# Antibody variants against ribosomal protein uL23c

The target was large ribosomal subunit protein uL23c from Gracilariaceae: MSNNKNTLALMNIIKRPILTDKTTKMVEDNKYYFAVEIKTKKSEIKQAVEKLFNVKVEKINTLIIRPQKKRIGKHTGYKSQYKKAIVKLNNKYRINLFSDN

The starting antibody Fv, numbered sequentially along each chain, was: VH: QVQLVQSGAEVKKPGASVKVSCKASGYDFYFSVMHWVRQAPGQGLEWMGYIAPFFGVTKYNEKFKGKATMTSDTSASTAYMELSSLRSDDTAVYYCARALSFNNLAMAYWGQGTTVTVSS VL: DIVMTQSPSTLSASVGDRVTITCKASQSISKWLAWYQQKPGKAPKLLISDATTLQSGVPSRFSGSGSGTEFTLTISSLQPDDFATYFCQQTKSTPYTFGQGTKLEIK

Folding the sequences together gives this model.
């Protein structure tokens, strides 16, 4: 794994996998769910996933998860919003680490 | 440079437990896979399991379920393996090893090994 | 579990010899095979991943071949540093099993 500047920037795009009963079932359709940086474009998400997992991405759908209001004393703010990415891989590739454990 | 430094040798009595640590440096621990491998005296290598912090996943060889517990502390870049209810046949050298990548699980970087001796 | 069987268990050879070590899998593992070298008292060292990919810093006299169920590690001209024990490992599915090892010793 390379530590060059471009690789480090791509790693900051993918925040965490989204692992639920629903998303685990979608692995059978070769679809994988990630929380990603809100300001990223589909092309950047594709590049990051392909680099991080050494796979080929066929399709990406995204949606923004709405900010949740939070309260700290007299201050009102919002939890950071994030982008959900639904990544479909080329049929020749899998991410085995999404398997049941 | 990638480096894995394991905790020192342990001598234990049957029934005790031991926790082996593996401190990693020179790479992003969170985006990596850490394997554990044992080698009994005069024997070959045996895969025990791995931990993958990004996924929150731990995978065990069925042989070691109930014997080994693998955990990690991402802020300390450290993997742990605890062996419980030790018996004399748990005497072995235990290695941590980092995979090349998520899609190539070959073990490219190895710790120096931790000798665990269980004697009555 | 996928059983990995190495042959021979022990191999005696001289410096300069060409040696081959074979690893057979109990079912197809495609290309997902690694070769390791281990010297007494030391951790294993990765030589080859994906059946044929030579790791950085490993001398070019080492090569790997095969796919499916049968794989070969070849040392084209044996050097004194090559006397060690060699293991294959499948990395296709858990548990990621090793072969029993091949000890390469001086004739």

Binding was never measured; every structure and outcome here came from a structure prediction model.

## The heavy-chain loops around target L97

The first mutant carried H:F102->W in CDR-H3 (H: and L: mark the antibody's heavy and light chains, and target residues have no prefix). It ranked about level with its parent, meaning the best design up to that point. H:F102 had rested against L52, F53 and L97. Tryptophan gave up L52 but made backbone hydrogen bonds with N96. Elsewhere, H:F54 exchanged I14 for M11, and the backbone of L:K92 bonded to R94. The gains and losses may have cancelled, and the mutation was not kept.

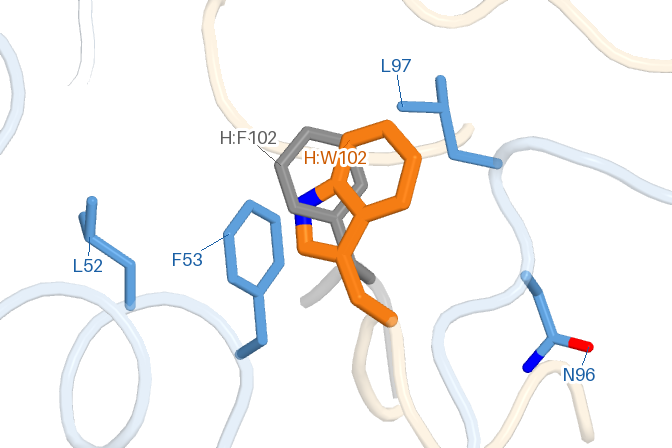
H:F102->W beside L52, F53, N96 and L97, with the old side chain in gray, the new one in orange and target residues in blue. Throughout, dashed lines are the polar contacts of just the one model drawn; a bond that most other predictions lack is treated as absent in the text.

H:T58->V, in CDR-H2, left the prediction essentially unchanged. Neither residue made lasting contact with the target, although H:F102 picked up I95. Swapping a hydroxyl for a methyl probably mattered little at a position outside the contact surface, and threonine stayed.

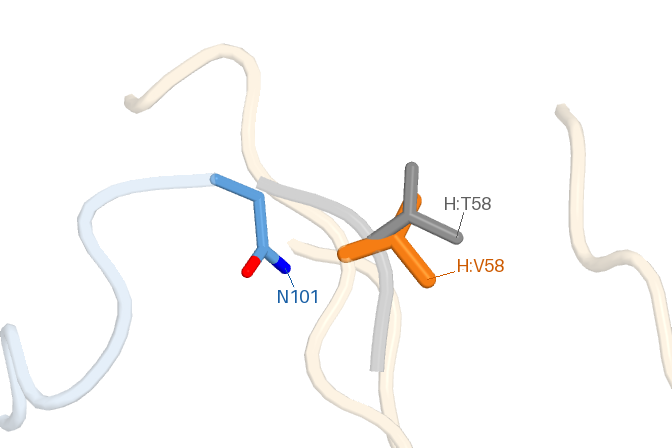
H:T58->V, shown with target N101.

The next mutation in that loop, H:F55->D, was strongly disfavored by the calculation. The parent's ring had lain among P17, F53, I95, L97 and F98, whereas the mutant could not be placed reliably on the target. Aspartate offers little nonpolar surface, and burying its charge among such residues would probably be costly. The parent was retained.

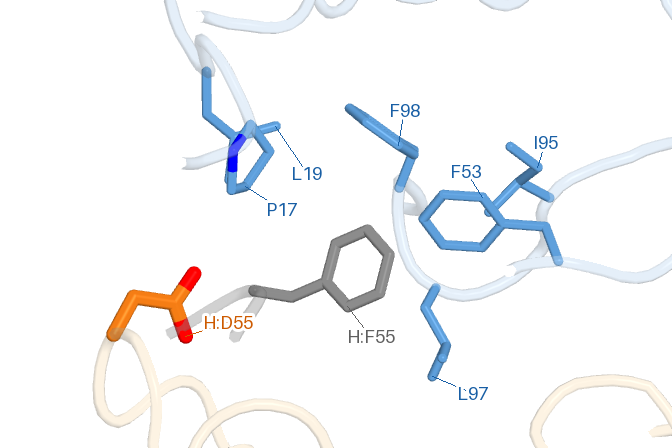
H:F55->D laid onto the parent's pose, among target P17, F53, I95, L97 and F98.

With H:V33->F in CDR-H1, the antibody was predicted to bind worse. Valine had only grazed L97, and with phenylalanine the model found no dependable binding arrangement. A light contact need not mean there is room to grow, and the ring may have crowded the target or neighboring loops. Valine was kept.

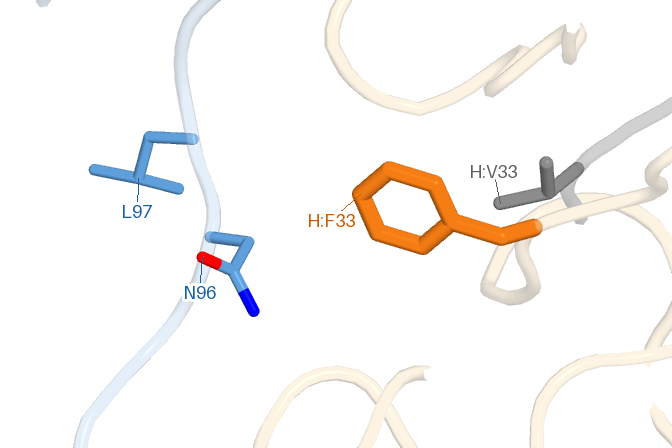
H:V33->F near target N96 and L97.

H:V57->T, in CDR-H2, came out ahead in the prediction. Valine had no consistent partner on the target, while threonine lay against N101. The two side chains are similar in shape, so the hydroxyl plausibly suited this polar neighbor better than a methyl did. This mutant became the parent.

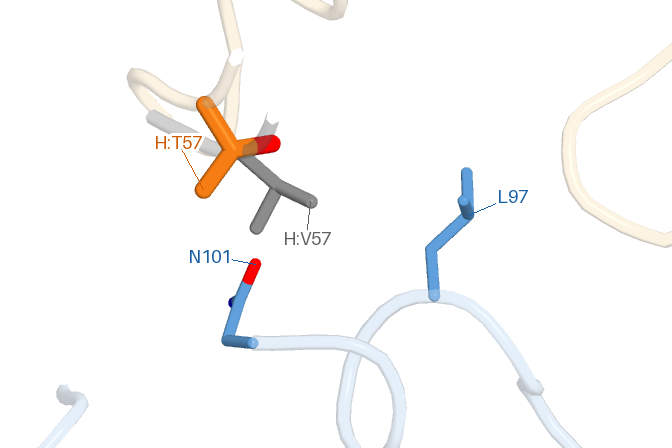
H:V57->T with target L97 and N101.

## CDR-H3 and the surface around target F53 and R94

The H:N103->F mutant was far less likely to bind, by the model. In the parent, asparagine touched V55 and hydrogen-bonded to the backbone of R94; with phenylalanine, the complex became uncertain. A phenyl ring cannot replace an amide's hydrogen bond and also needs more space, either of which could explain the loss. The mutation was dropped.

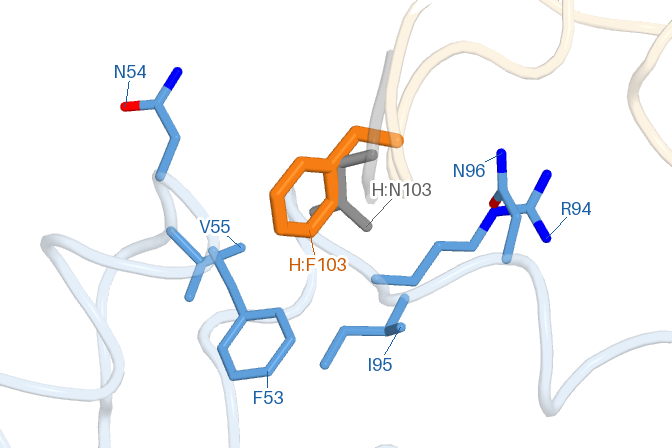
H:N103->F beside target F53, V55, R94 and N96.

One mutant combined H:F31->Y, H:A52->D, H:L100->P and H:F102->I, and ranked far worse. H:F31 had contacted M11 and L52, and H:F102 had contacted F53 and L97, while H:A52 and H:L100 had no stable partners. No convincing complex emerged. A new charge in CDR-H2 or a proline constraining CDR-H3 might have hurt, but the result could not be assigned to any single mutation. The parent stood.

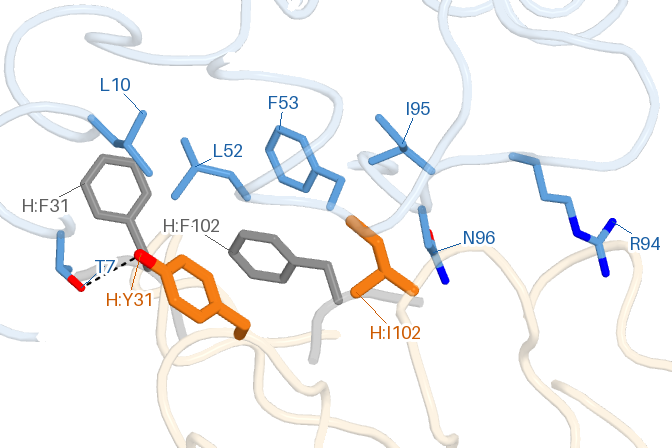
H:F102->I and H:F31->Y, with target residues including T7, L10, L52 and F53.

## The loops facing target I14 to P17

The calculation disfavored H:Y30->K in CDR-H1. Tyrosine had brushed K15, and lysine kept no regular contact at all. So faint a contact explains little by itself, though a positive charge may have been unwelcome near K15 and R16. Tyrosine remained.

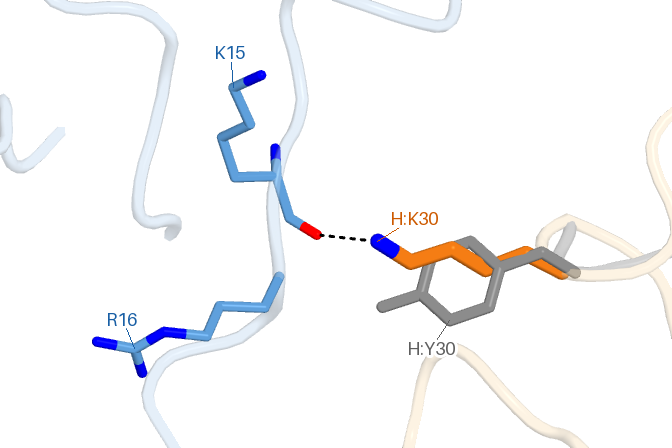
H:Y30->K next to target K15 and R16.

H:F54->I, in CDR-H2, was predicted to bind much worse. The ring had spanned I14, R16, P17, F34 and F53, and without it the model could not settle on a placement. Isoleucine is also hydrophobic, which suggests that this site needed the reach or flat face of an aromatic side chain. The mutation was discarded.

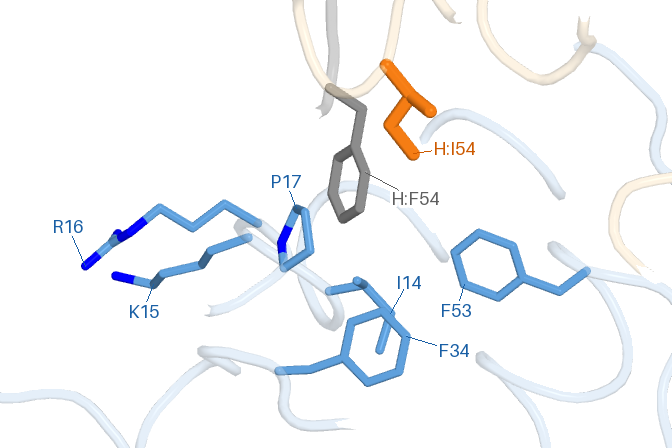
H:F54->I among target I14, R16, P17, F34 and F53.

## The surface from target M11 to F98

Together, H:D28->Y, H:Y50->F, H:T57->S and L:W32->N ranked better than the parent. The antibody shifted on the target. H:F50 met F98, whereas the tyrosine had met L97, and H:S57 hydrogen-bonded to the backbone of F98 in place of threonine's contact with N101. H:D28 had touched M11, but H:Y28 held no steady contact in this complex, and neither residue at L:32 engaged the target.

H:V33 and H:A52 also came against F98, and H:F31 reached I14, while H:F102 left L97. Closer packing around F98 was a plausible source of the gain, although no mutation could be credited individually. All four passed into the new parent.

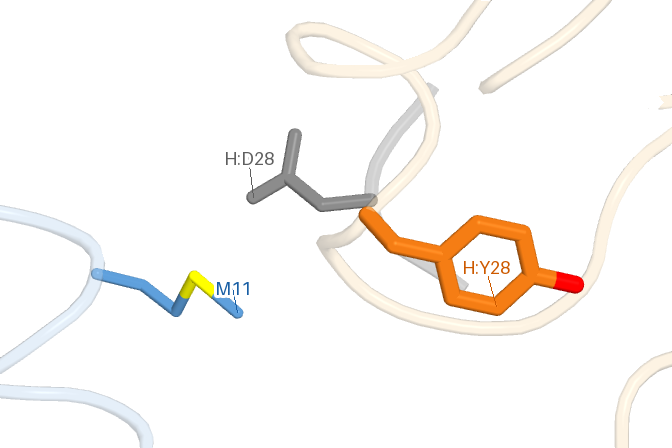
H:D28->Y, shown with target M11.

The combination of H:Y30->I, H:A52->Y, H:F54->A and H:F55->K came out far behind in the prediction. In the parent, H:Y30 bonded to the backbone of K15, H:A52 touched F98, and the rings of H:F54 and H:F55 covered the surface around P17. The mutant had no trustworthy binding mode and was set aside. Losing both rings was probably enough, given the earlier single mutations there, though the other changes may have contributed.

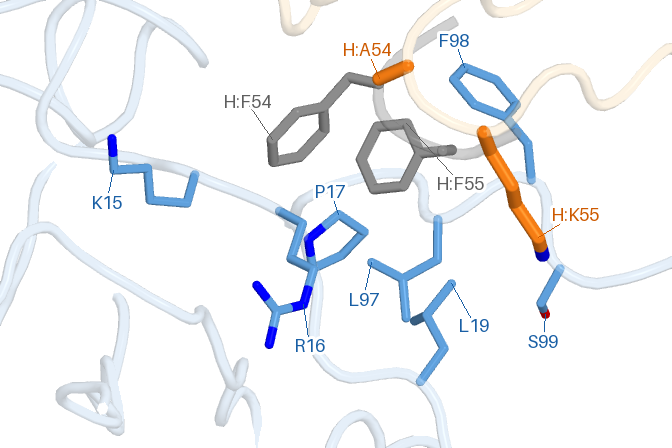
H:F55->K and H:F54->A laid onto the parent's pose, near target R16, P17, L97 and F98.

Another mutant joined H:Y30->K, H:S57->E, H:N103->Y and L:T91->D, and the model rated it much less likely to bind. The three heavy-chain residues had all hydrogen-bonded to target backbone: H:Y30 at K15, H:S57 at F98, and H:N103 at R94 and N96. L:T91 had no persistent contact. The mutant's position was too uncertain to read new contacts from, so disruption of those bonds was only a likely explanation. None of the mutations was carried forward.

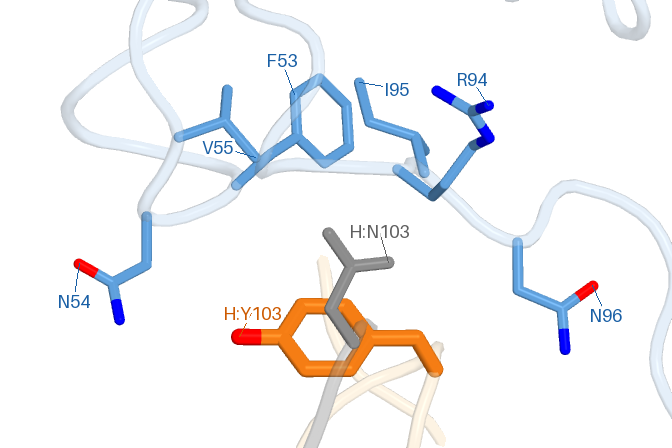
H:N103->Y in the combined mutant, with target F53, V55, R94 and N96.

## CDR-H1 and CDR-H3 around target L52 and F53

H:F31->I ranked worse than the parent. Phenylalanine had nestled against M11, I14 and L52, whereas isoleucine only skimmed M11 and I14 and no longer reached L52. As at H:54, a shorter, branched side chain seemed unable to cover the surface that a ring had covered. Phenylalanine stayed.

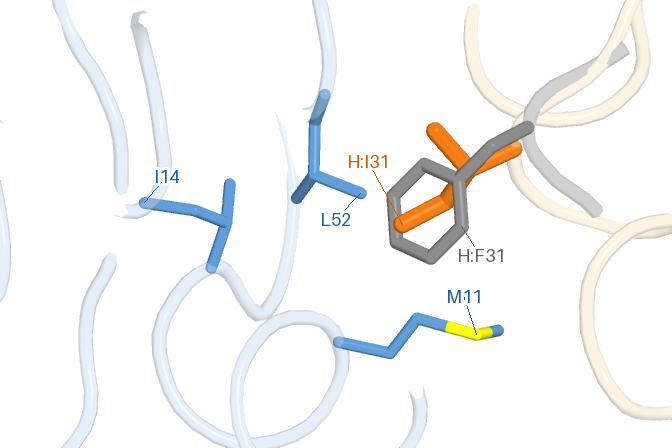
H:F31->I beside target M11, I14 and L52.

Tried alone, H:N103->Y was heavily disfavored by the calculation. Tyrosine leaned on V55 and Y93, but asparagine's hydrogen bonds to the backbone of R94 and N96 were gone. Farther off, H:Y28 bonded to T7, H:F31 reached F53 and H:F55 reached I95, while H:Y30 lost its bond to K15, and H:V33 and H:A52 lost F98. The new contacts apparently did not compensate. Together with the phenylalanine result, this pointed to a need for a compact, hydrogen-bonding side chain, and asparagine was retained.

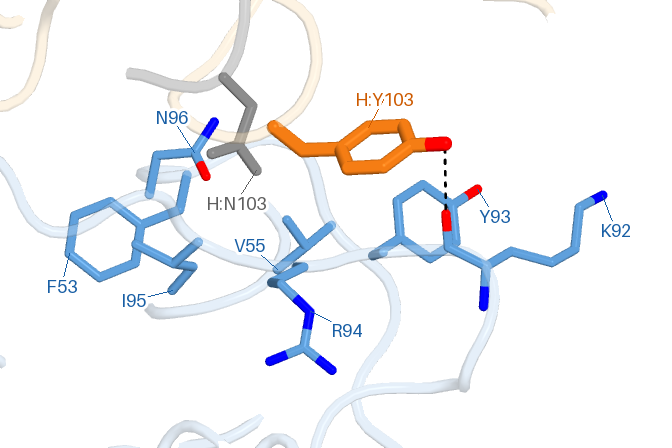
H:N103->Y with target V55, Y93, R94 and N96.

H:F102->I, this time on its own, was predicted to bind better. Phenylalanine had contacted F53 and F98, while isoleucine sat against the helix residues L52 and F53. The adjacent H:N103 gained contact with F53, although H:V33 and H:A52 parted from F98. The smaller side chain may have let CDR-H3 fit the helix more closely, and it was kept. The same mutation had appeared in a strongly disfavored combination on an earlier parent, which shows how little a group's result can say about one member.

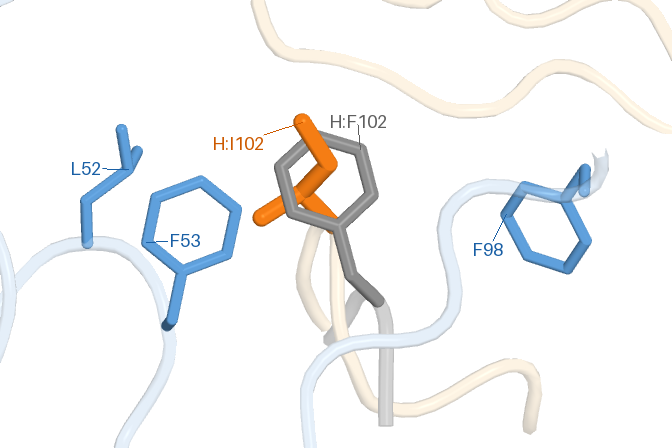
H:F102->I near target L52, F53 and F98.

## The whole interface

That last mutant was the best design overall, with the sequence: VH: QVQLVQSGAEVKKPGASVKVSCKASGYYFYFSVMHWVRQAPGQGLEWMGFIAPFFGSTKYNEKFKGKATMTSDTSASTAYMELSSLRSDDTAVYYCARALSINNLAMAYWGQGTTVTVSS VL: DIVMTQSPSTLSASVGDRVTITCKASQSISKNLAWYQQKPGKAPKLLISDATTLQSGVPSRFSGSGSGTEFTLTISSLQPDDFATYFCQQTKSTPYTFGQGTKLEIK

It differed from the start by H:D28->Y, H:Y50->F, H:V57->S (by way of threonine), H:F102->I and L:W32->N. It ranked far better than the starting antibody, and its interface was modelled with confidence.

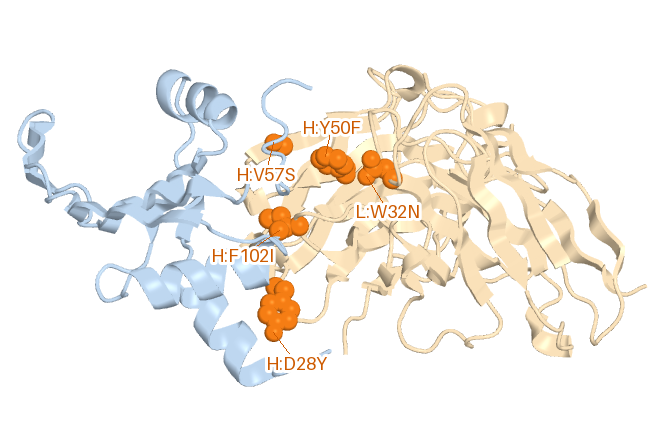
The final complex, with the target in pale blue, the antibody in pale orange and side chains that differ from the start as orange spheres.

Against this target, the predictions favored a largely hydrophobic interface carried by the heavy chain. Phenylalanine was preferred at H:31 against M11, I14 and L52; at H:54 against I14, R16, P17, F34 and F53; and at H:55 against P17, F53, I95, L97 and F98. H:102 needed no ring, since isoleucine did better there and tryptophan brought no gain. In the final complex, H:F50, H:K59 and H:L105 surrounded F98, and H:Y28 lay against T7 and M11, though none of these was tested alone.

Around that core, the calculation favored hydrogen bonds to the target's backbone, made in the final design by asparagine at H:103 with F53 and R94, and by tyrosine at H:30 with K15. A small hydroxyl-bearing residue suited H:57. The choices to avoid, by the model, were aspartate in the hydrophobic site of H:55, lysine at H:30, isoleucine in place of the rings at H:31 and H:54, and a bulky aromatic side chain at H:33 or H:103.